Fitting a helical minibinder to shikimate kinase

This site on shikimate kinase, from an unclassified member of the Elusimicrobiota, posed a problem of mixed chemistry. Its glycine-rich loops and hydrophobic patches lay among many lysines and arginines, whose side chains offer a nonpolar stem but end in a charge. A partner had to cover the nonpolar surface while leaving those charges paired or open to water. Every structure here was computed, and every effect on binding is a prediction rather than a measurement.

The target sequence was: MKNIYLIGFMGSGKTTAGRALAKRLGLRFADTDLLAQKLTGFSAADFIKKSGLKAWRKTERSVFKTTARSGGRVIALGGGIMPTKALRPVFRKSGITVYLKCGETGLFKRLAKDPTGRPLLGGGPGKAKLAIARLLKKRSPYYEKADFKLDTQGLTPAQAAAKIEKMVRGYYGNHPDK

The starting binder, 66 residues in three helices, was: MSRELLYEAFDIFLEVDEALENGEDPSEEMQELQEIMQKVAEEGDEEKAEVVLELMYFIDYEIEED

A script chose the changes, and each design was made from the running best and compared with it.

The first design changed Glu54 to Trp, in the binder's third helix, and predicted affinity was higher. The glutamate had rested against target Met10 and formed a salt bridge with Arg139. Tryptophan gave up that bridge but spread across the target's Phe9, Met10 and Gly79, while binder Glu50 and Glu62 also gained contacts. Covering these loops with a broad ring was apparently worth more than the ion pair. This design became the running best.

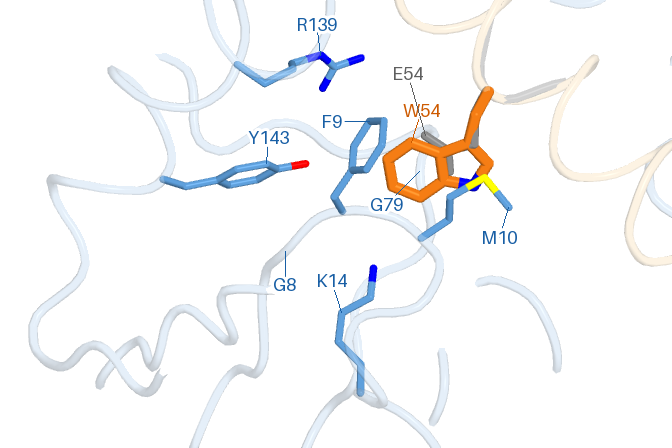
Binder Glu54 to Trp, with the old side chain in gray, the new one in orange and target residues, including Phe9, Met10, Gly79 and Arg139, in blue. Here and below, any dashes link polar atoms that lie close in one sampled model; the text goes by what most predictions agree on, which may be fewer bonds.

Changing the neighbouring Leu55 to Trp made predicted affinity much lower. Leucine had fitted against target Leu135, which the larger tryptophan only grazed. The position probably lacked room for so bulky a ring, and leucine was kept.

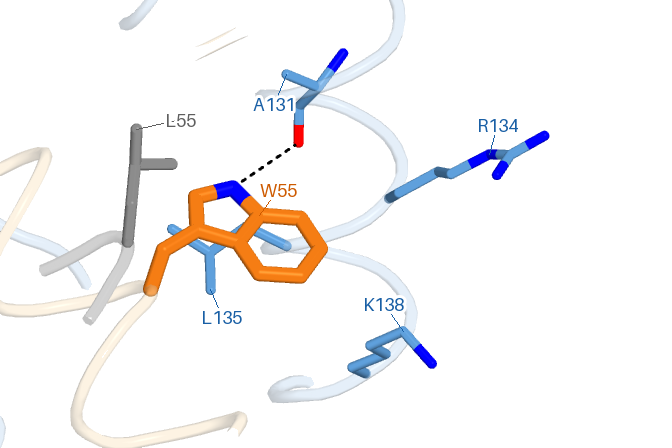
Binder Leu55 to Trp, with target Ala131, Arg134, Leu135 and Lys138.

With Phe10 changed to His in the binder's first helix, predicted affinity was far lower. Phenylalanine had covered a nonpolar patch formed by target Leu111, Ala128 and Ala131. The variant could not be placed reliably on the target, so its contacts were unknown, but a smaller, more polar ring would plausibly suit that patch poorly. The change was dropped.

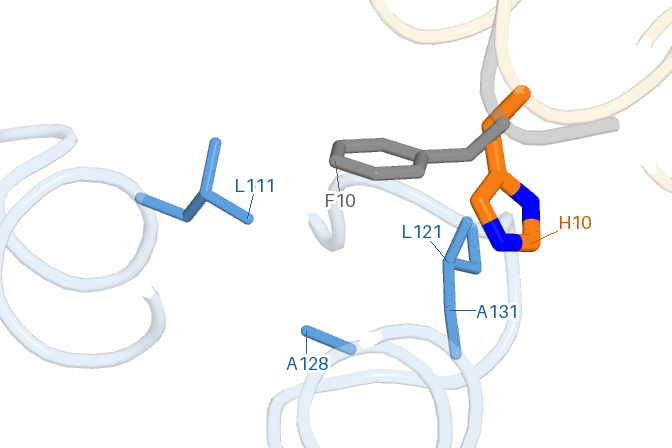
Binder Phe10 to His, with target Leu111, Leu121, Ala128 and Ala131.

Asp11 to Val, one step along the same helix, left predicted affinity about the same. Valine still touched target Lys127 but could not form the aspartate's salt bridge to it, and elsewhere binder Tyr57 lost a hydrogen bond to target Glu60. Neither interaction appeared decisive, and the running best retained Asp11.

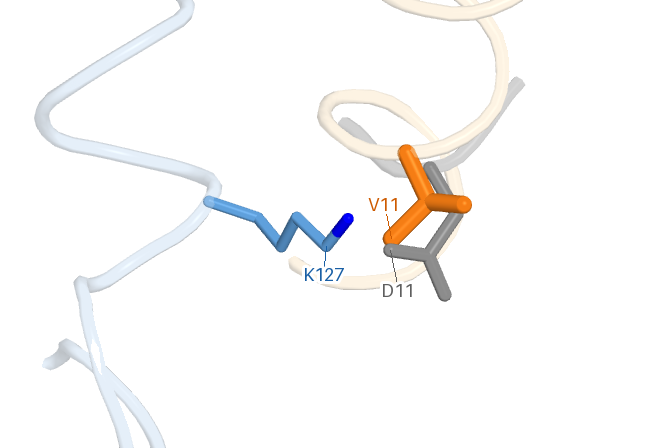
Binder Asp11 to Val, beside target Lys127.

In the third helix, Phe58 to Ile made no appreciable difference to predicted affinity. Phenylalanine had touched target Leu135, and isoleucine reached Lys138 and Arg139 as well. Binder Glu47 gained a contact with target Leu111, while binder Phe13 lost one with target Leu135. The gains and losses may have cancelled, and the change was not kept.

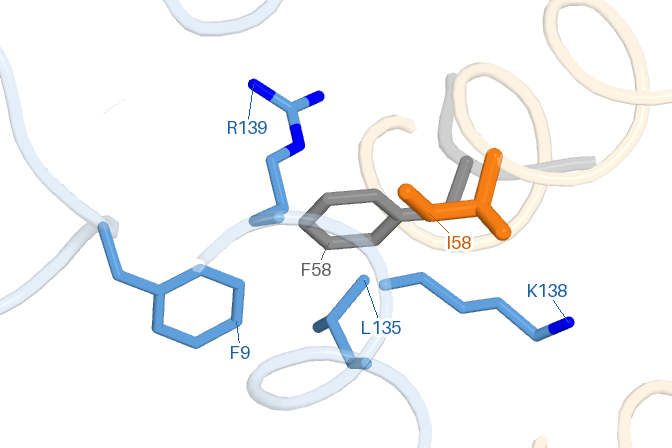
Binder Phe58 to Ile, with target Phe9, Leu135, Lys138 and Arg139.

Val51 to Met, also in the third helix, gave higher predicted affinity. Both side chains lay against target Met10 and Leu111, so the partners alone did not explain the result. The longer, flexible methionine may have filled the space between them more snugly, and binder Tyr61 also gained a contact with target Lys138. Met51 joined Trp54 in the running best.

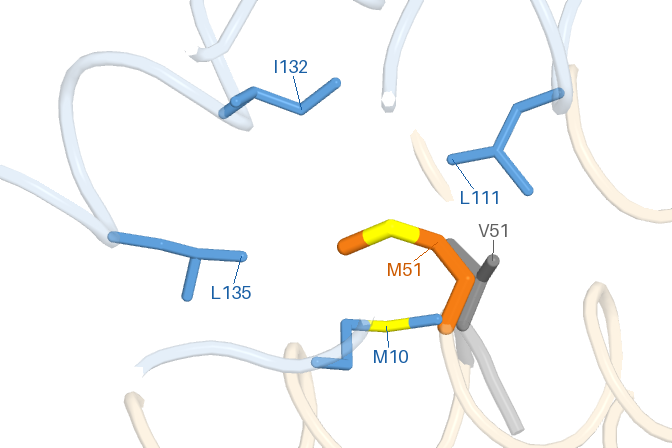
Binder Val51 to Met, with target Met10, Leu111, Ile132 and Leu135.

The next design combined Asp60 to Leu with Glu64 to Leu, near the binder's C terminus, and its predicted affinity was lower. Asp60 had formed salt bridges with target Lys54 and Arg57, and Glu64 with the same arginine. Leu60 lay against the target's Leu53, Lys54 and Arg57 without offsetting any charge, and Leu64 hardly reached the arginine. Lost charge pairing was a likely cause, although binder Gln38 also lost a hydrogen bond to the target backbone. The two changes could not be judged separately, and both were discarded.

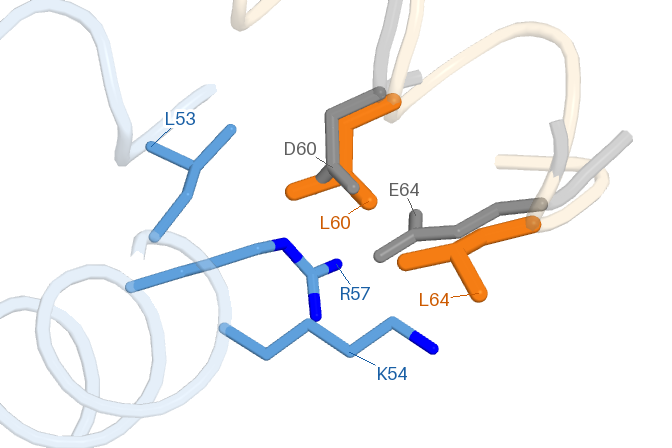
Binder Asp60 to Leu and Glu64 to Leu, with target Leu53, Lys54 and Arg57.

When Met51 to Pro was paired with Glu64 to Arg, predicted affinity was much lower. Proline lost the contact with target Met10 and only brushed Leu111. Arginine gave up the salt bridge to target Arg57 and scarcely met Lys54, while farther away binder Arg3 lost its bridge to target Asp114. Proline tends to disrupt a helix, and arginine brought positive charge to an already positive region, so either could have contributed. Neither was carried forward.

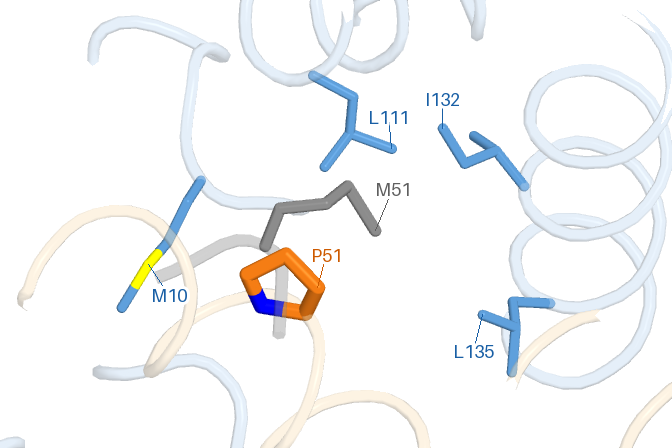
Binder Met51 to Pro, with target Met10, Leu111, Ile132 and Leu135.

Changing the binder's Trp54 to Asp led to far lower predicted affinity. In the running best, the ring had spanned target Phe9, Met10, Gly79 and Arg139. Aspartate held only Met10, although it added a hydrogen bond to that residue's backbone. Both acids had now fared worse than tryptophan here, which suggested that broad coverage mattered more than a single polar link. Trp54 stayed.

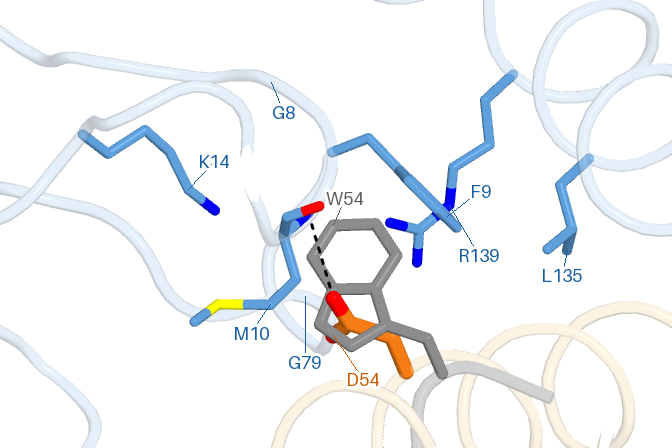
Binder Trp54 to Asp, with target Phe9, Met10, Lys14, Gly79 and Arg139.

A design carrying Phe58 to Leu had lower predicted affinity. By this stage the phenylalanine touched target Arg134, Leu135 and Lys138, and leucine kept the latter two. Binder Asp11, Leu55 and Tyr61 also lost contacts, while Phe10 gained one. Since isoleucine had been tolerated in an earlier design, loss of the ring alone was an unconvincing explanation, and small shifts in overall fit may have mattered more. The change was set aside.

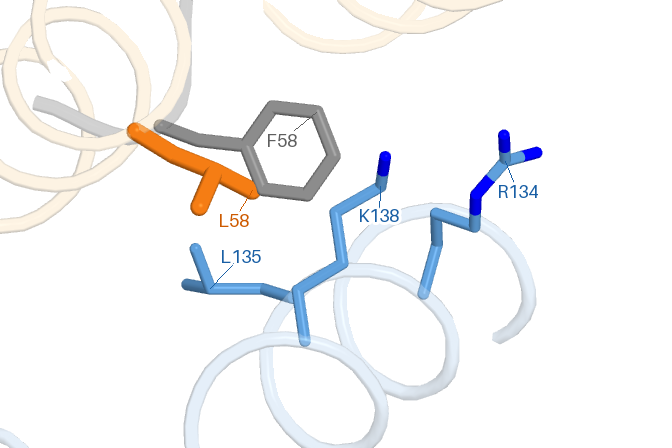
Binder Phe58 to Leu, with target Arg134, Leu135 and Lys138.

Glu50 to Leu, in the third helix, lowered predicted affinity. Either side chain touched target Met10, and the mixed gains and losses elsewhere offered no clear reason for the outcome. A more hydrophobic residue beside a methionine was not automatically favored, and the binder kept Glu50.

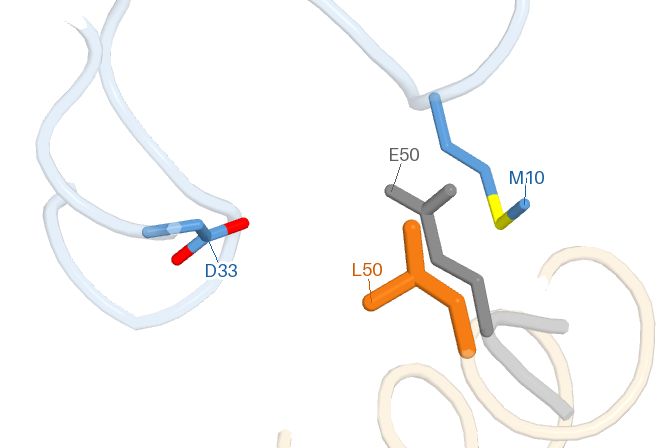
Binder Glu50 to Leu, with target Met10 and Asp33.

After a change of binder Phe58 to Tyr, predicted affinity was essentially unchanged. Tyrosine met target Leu135 and Lys138 but no longer Arg134. These were the same partners that leucine had, so losing the arginine could not by itself account for leucine's result. The running best remained as it was.

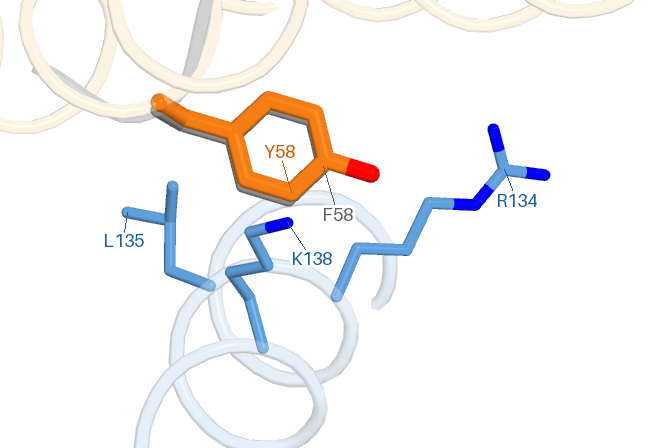
Binder Phe58 to Tyr, with target Arg134, Leu135 and Lys138.

Leu55 to Asn and Tyr57 to Ile, made together in the third helix, gave much lower predicted affinity, and no dependable model of the complex emerged. The leucine had touched target Leu135. The tyrosine had nestled among target Leu53, Trp56, Arg57, Gly79 and Gly80, with a hydrogen bond to that tryptophan. Making one position polar and stripping the other of its ring and hydroxyl could each have been costly, but their shares were unknown. Both changes were rejected.

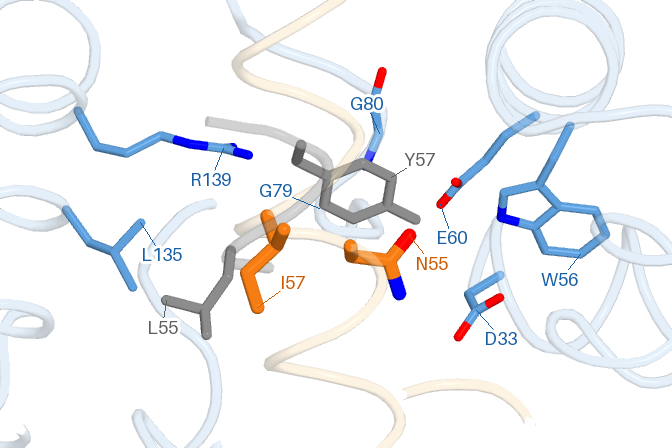
Binder Tyr57 to Ile and Leu55 to Asn, overlaid on the earlier design's pose, with target Trp56, Glu60, Gly79, Gly80 and Leu135.

Another design joined Phe13 to Lys, in the first helix, with Tyr57 to Phe, and predicted affinity was far lower. Its position on the target was too uncertain for contacts to be read. Binder Phe13 had lain against target Ala131, Arg134 and Leu135, where a lysine might be repelled by the arginine. Phenylalanine at 57 lacked the hydroxyl for the hydrogen bond to target Trp56. Either change could have been responsible, and neither was kept.

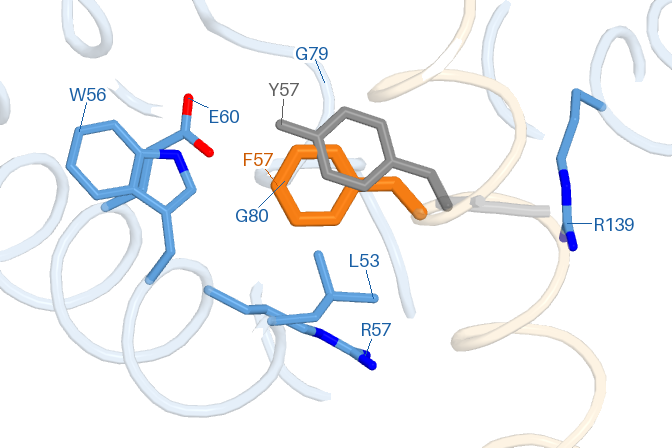
Binder Tyr57 to Phe, with target Leu53, Trp56, Arg57, Glu60, Gly79 and Gly80.

With Phe58 changed to Gln and Tyr61 to Phe, both in the third helix, predicted affinity was higher. Glutamine let go of target Arg134, stayed against Leu135 and Lys138, and made a hydrogen bond to Arg139. Phe61 kept the tyrosine's contacts with target Met82, Thr84 and Tyr142 but left Lys138, which gained a salt bridge from binder Asp17. An amide plausibly suited the charged surroundings of one position, and a plain ring the less polar surroundings of the other, but neither change was tried alone. Both entered the running best.

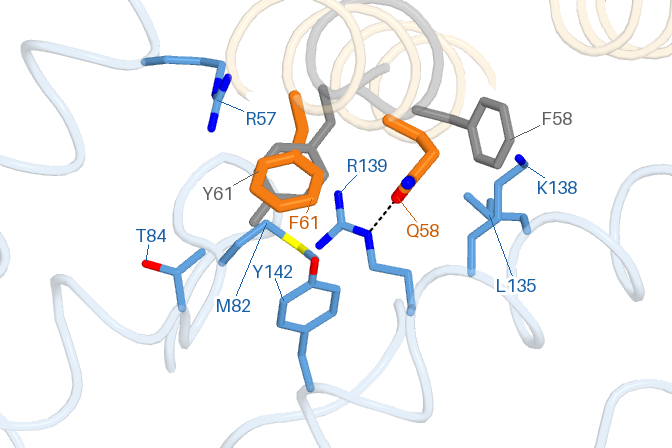
Binder Tyr61 to Phe and Phe58 to Gln, with target Met82, Thr84, Leu135, Lys138, Arg139 and Tyr142.

Leu6 to Phe, in the first helix, left predicted affinity roughly level. Both side chains touched target Leu111, and binder Met51 picked up a contact with target Ile132. The larger ring found no new partner of its own, which may explain the lack of gain, and Leu6 was retained.

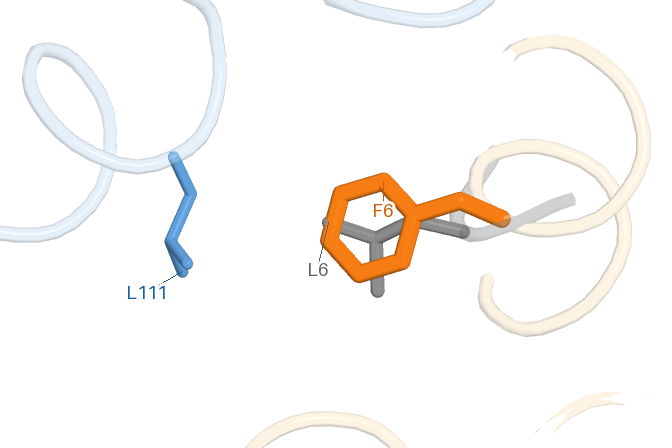
Binder Leu6 to Phe, beside target Leu111.

Leu55 to Trp was then tried on the updated running best, and predicted affinity was much lower. Leucine had only grazed target Leu135, whereas tryptophan met target Leu120 in a complex where the binder had shifted. The first helix found new contacts, but its Tyr7 left target Ala128 and its Phe10 left target Ala131 and Ile132. A residue with little direct contact could still matter, apparently because extra bulk there unseated the binder. The change was not adopted.

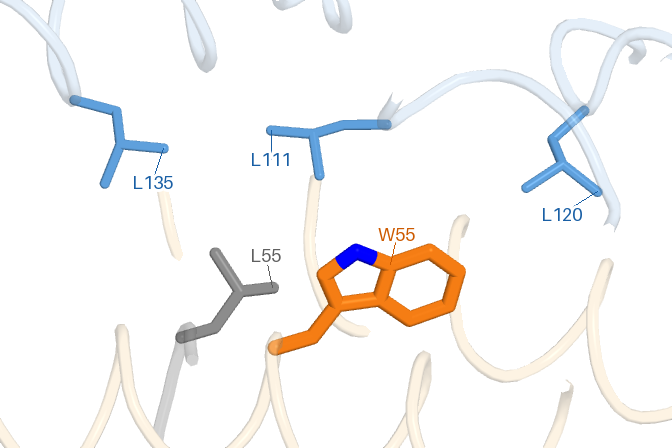
Binder Leu55 to Trp, with target Leu111, Leu120 and Leu135.

The best design overall carried Val51 to Met, Glu54 to Trp, Phe58 to Gln and Tyr61 to Phe. Its predicted affinity was much higher than that of the starting binder, and its interface was modelled with confidence.

Its sequence was: MSRELLYEAFDIFLEVDEALENGEDPSEEMQELQEIMQKVAEEGDEEKAEMVLWLMYQIDFEIEED

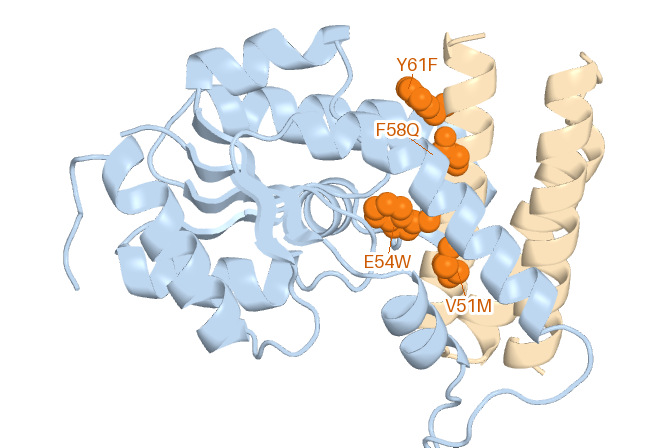
The whole final complex, with the target in pale blue, the binder in pale orange and the side chains that differ from the start as orange spheres.

The predictions favored a binder whose third helix carried the centre of the interface, with a broad aromatic ring at 54 over target Phe9, Met10 and Gly79, and a flexible nonpolar chain at 51 against target Met10 and Leu111. They favored Gln58 and Phe61 as a pair, the first bonded to target Arg139 and the second resting on target Met82, Thr84 and Tyr142. On the first helix they preferred a nonpolar ring at 10, facing target Ala128 and Ala131. Binder Tyr57 and Phe13 also appeared worth keeping, as did the acids at 60 and 64 opposite target Lys54 and Arg57, although that evidence came only from paired changes. Binder positions 6 and 11 tolerated the replacements tried. The predictions argued against an acid at 54, tryptophan at 55, histidine at 10 and leucine at 50 or 58, and, less certainly, against proline at 51, asparagine at 55 or a positive charge at 64.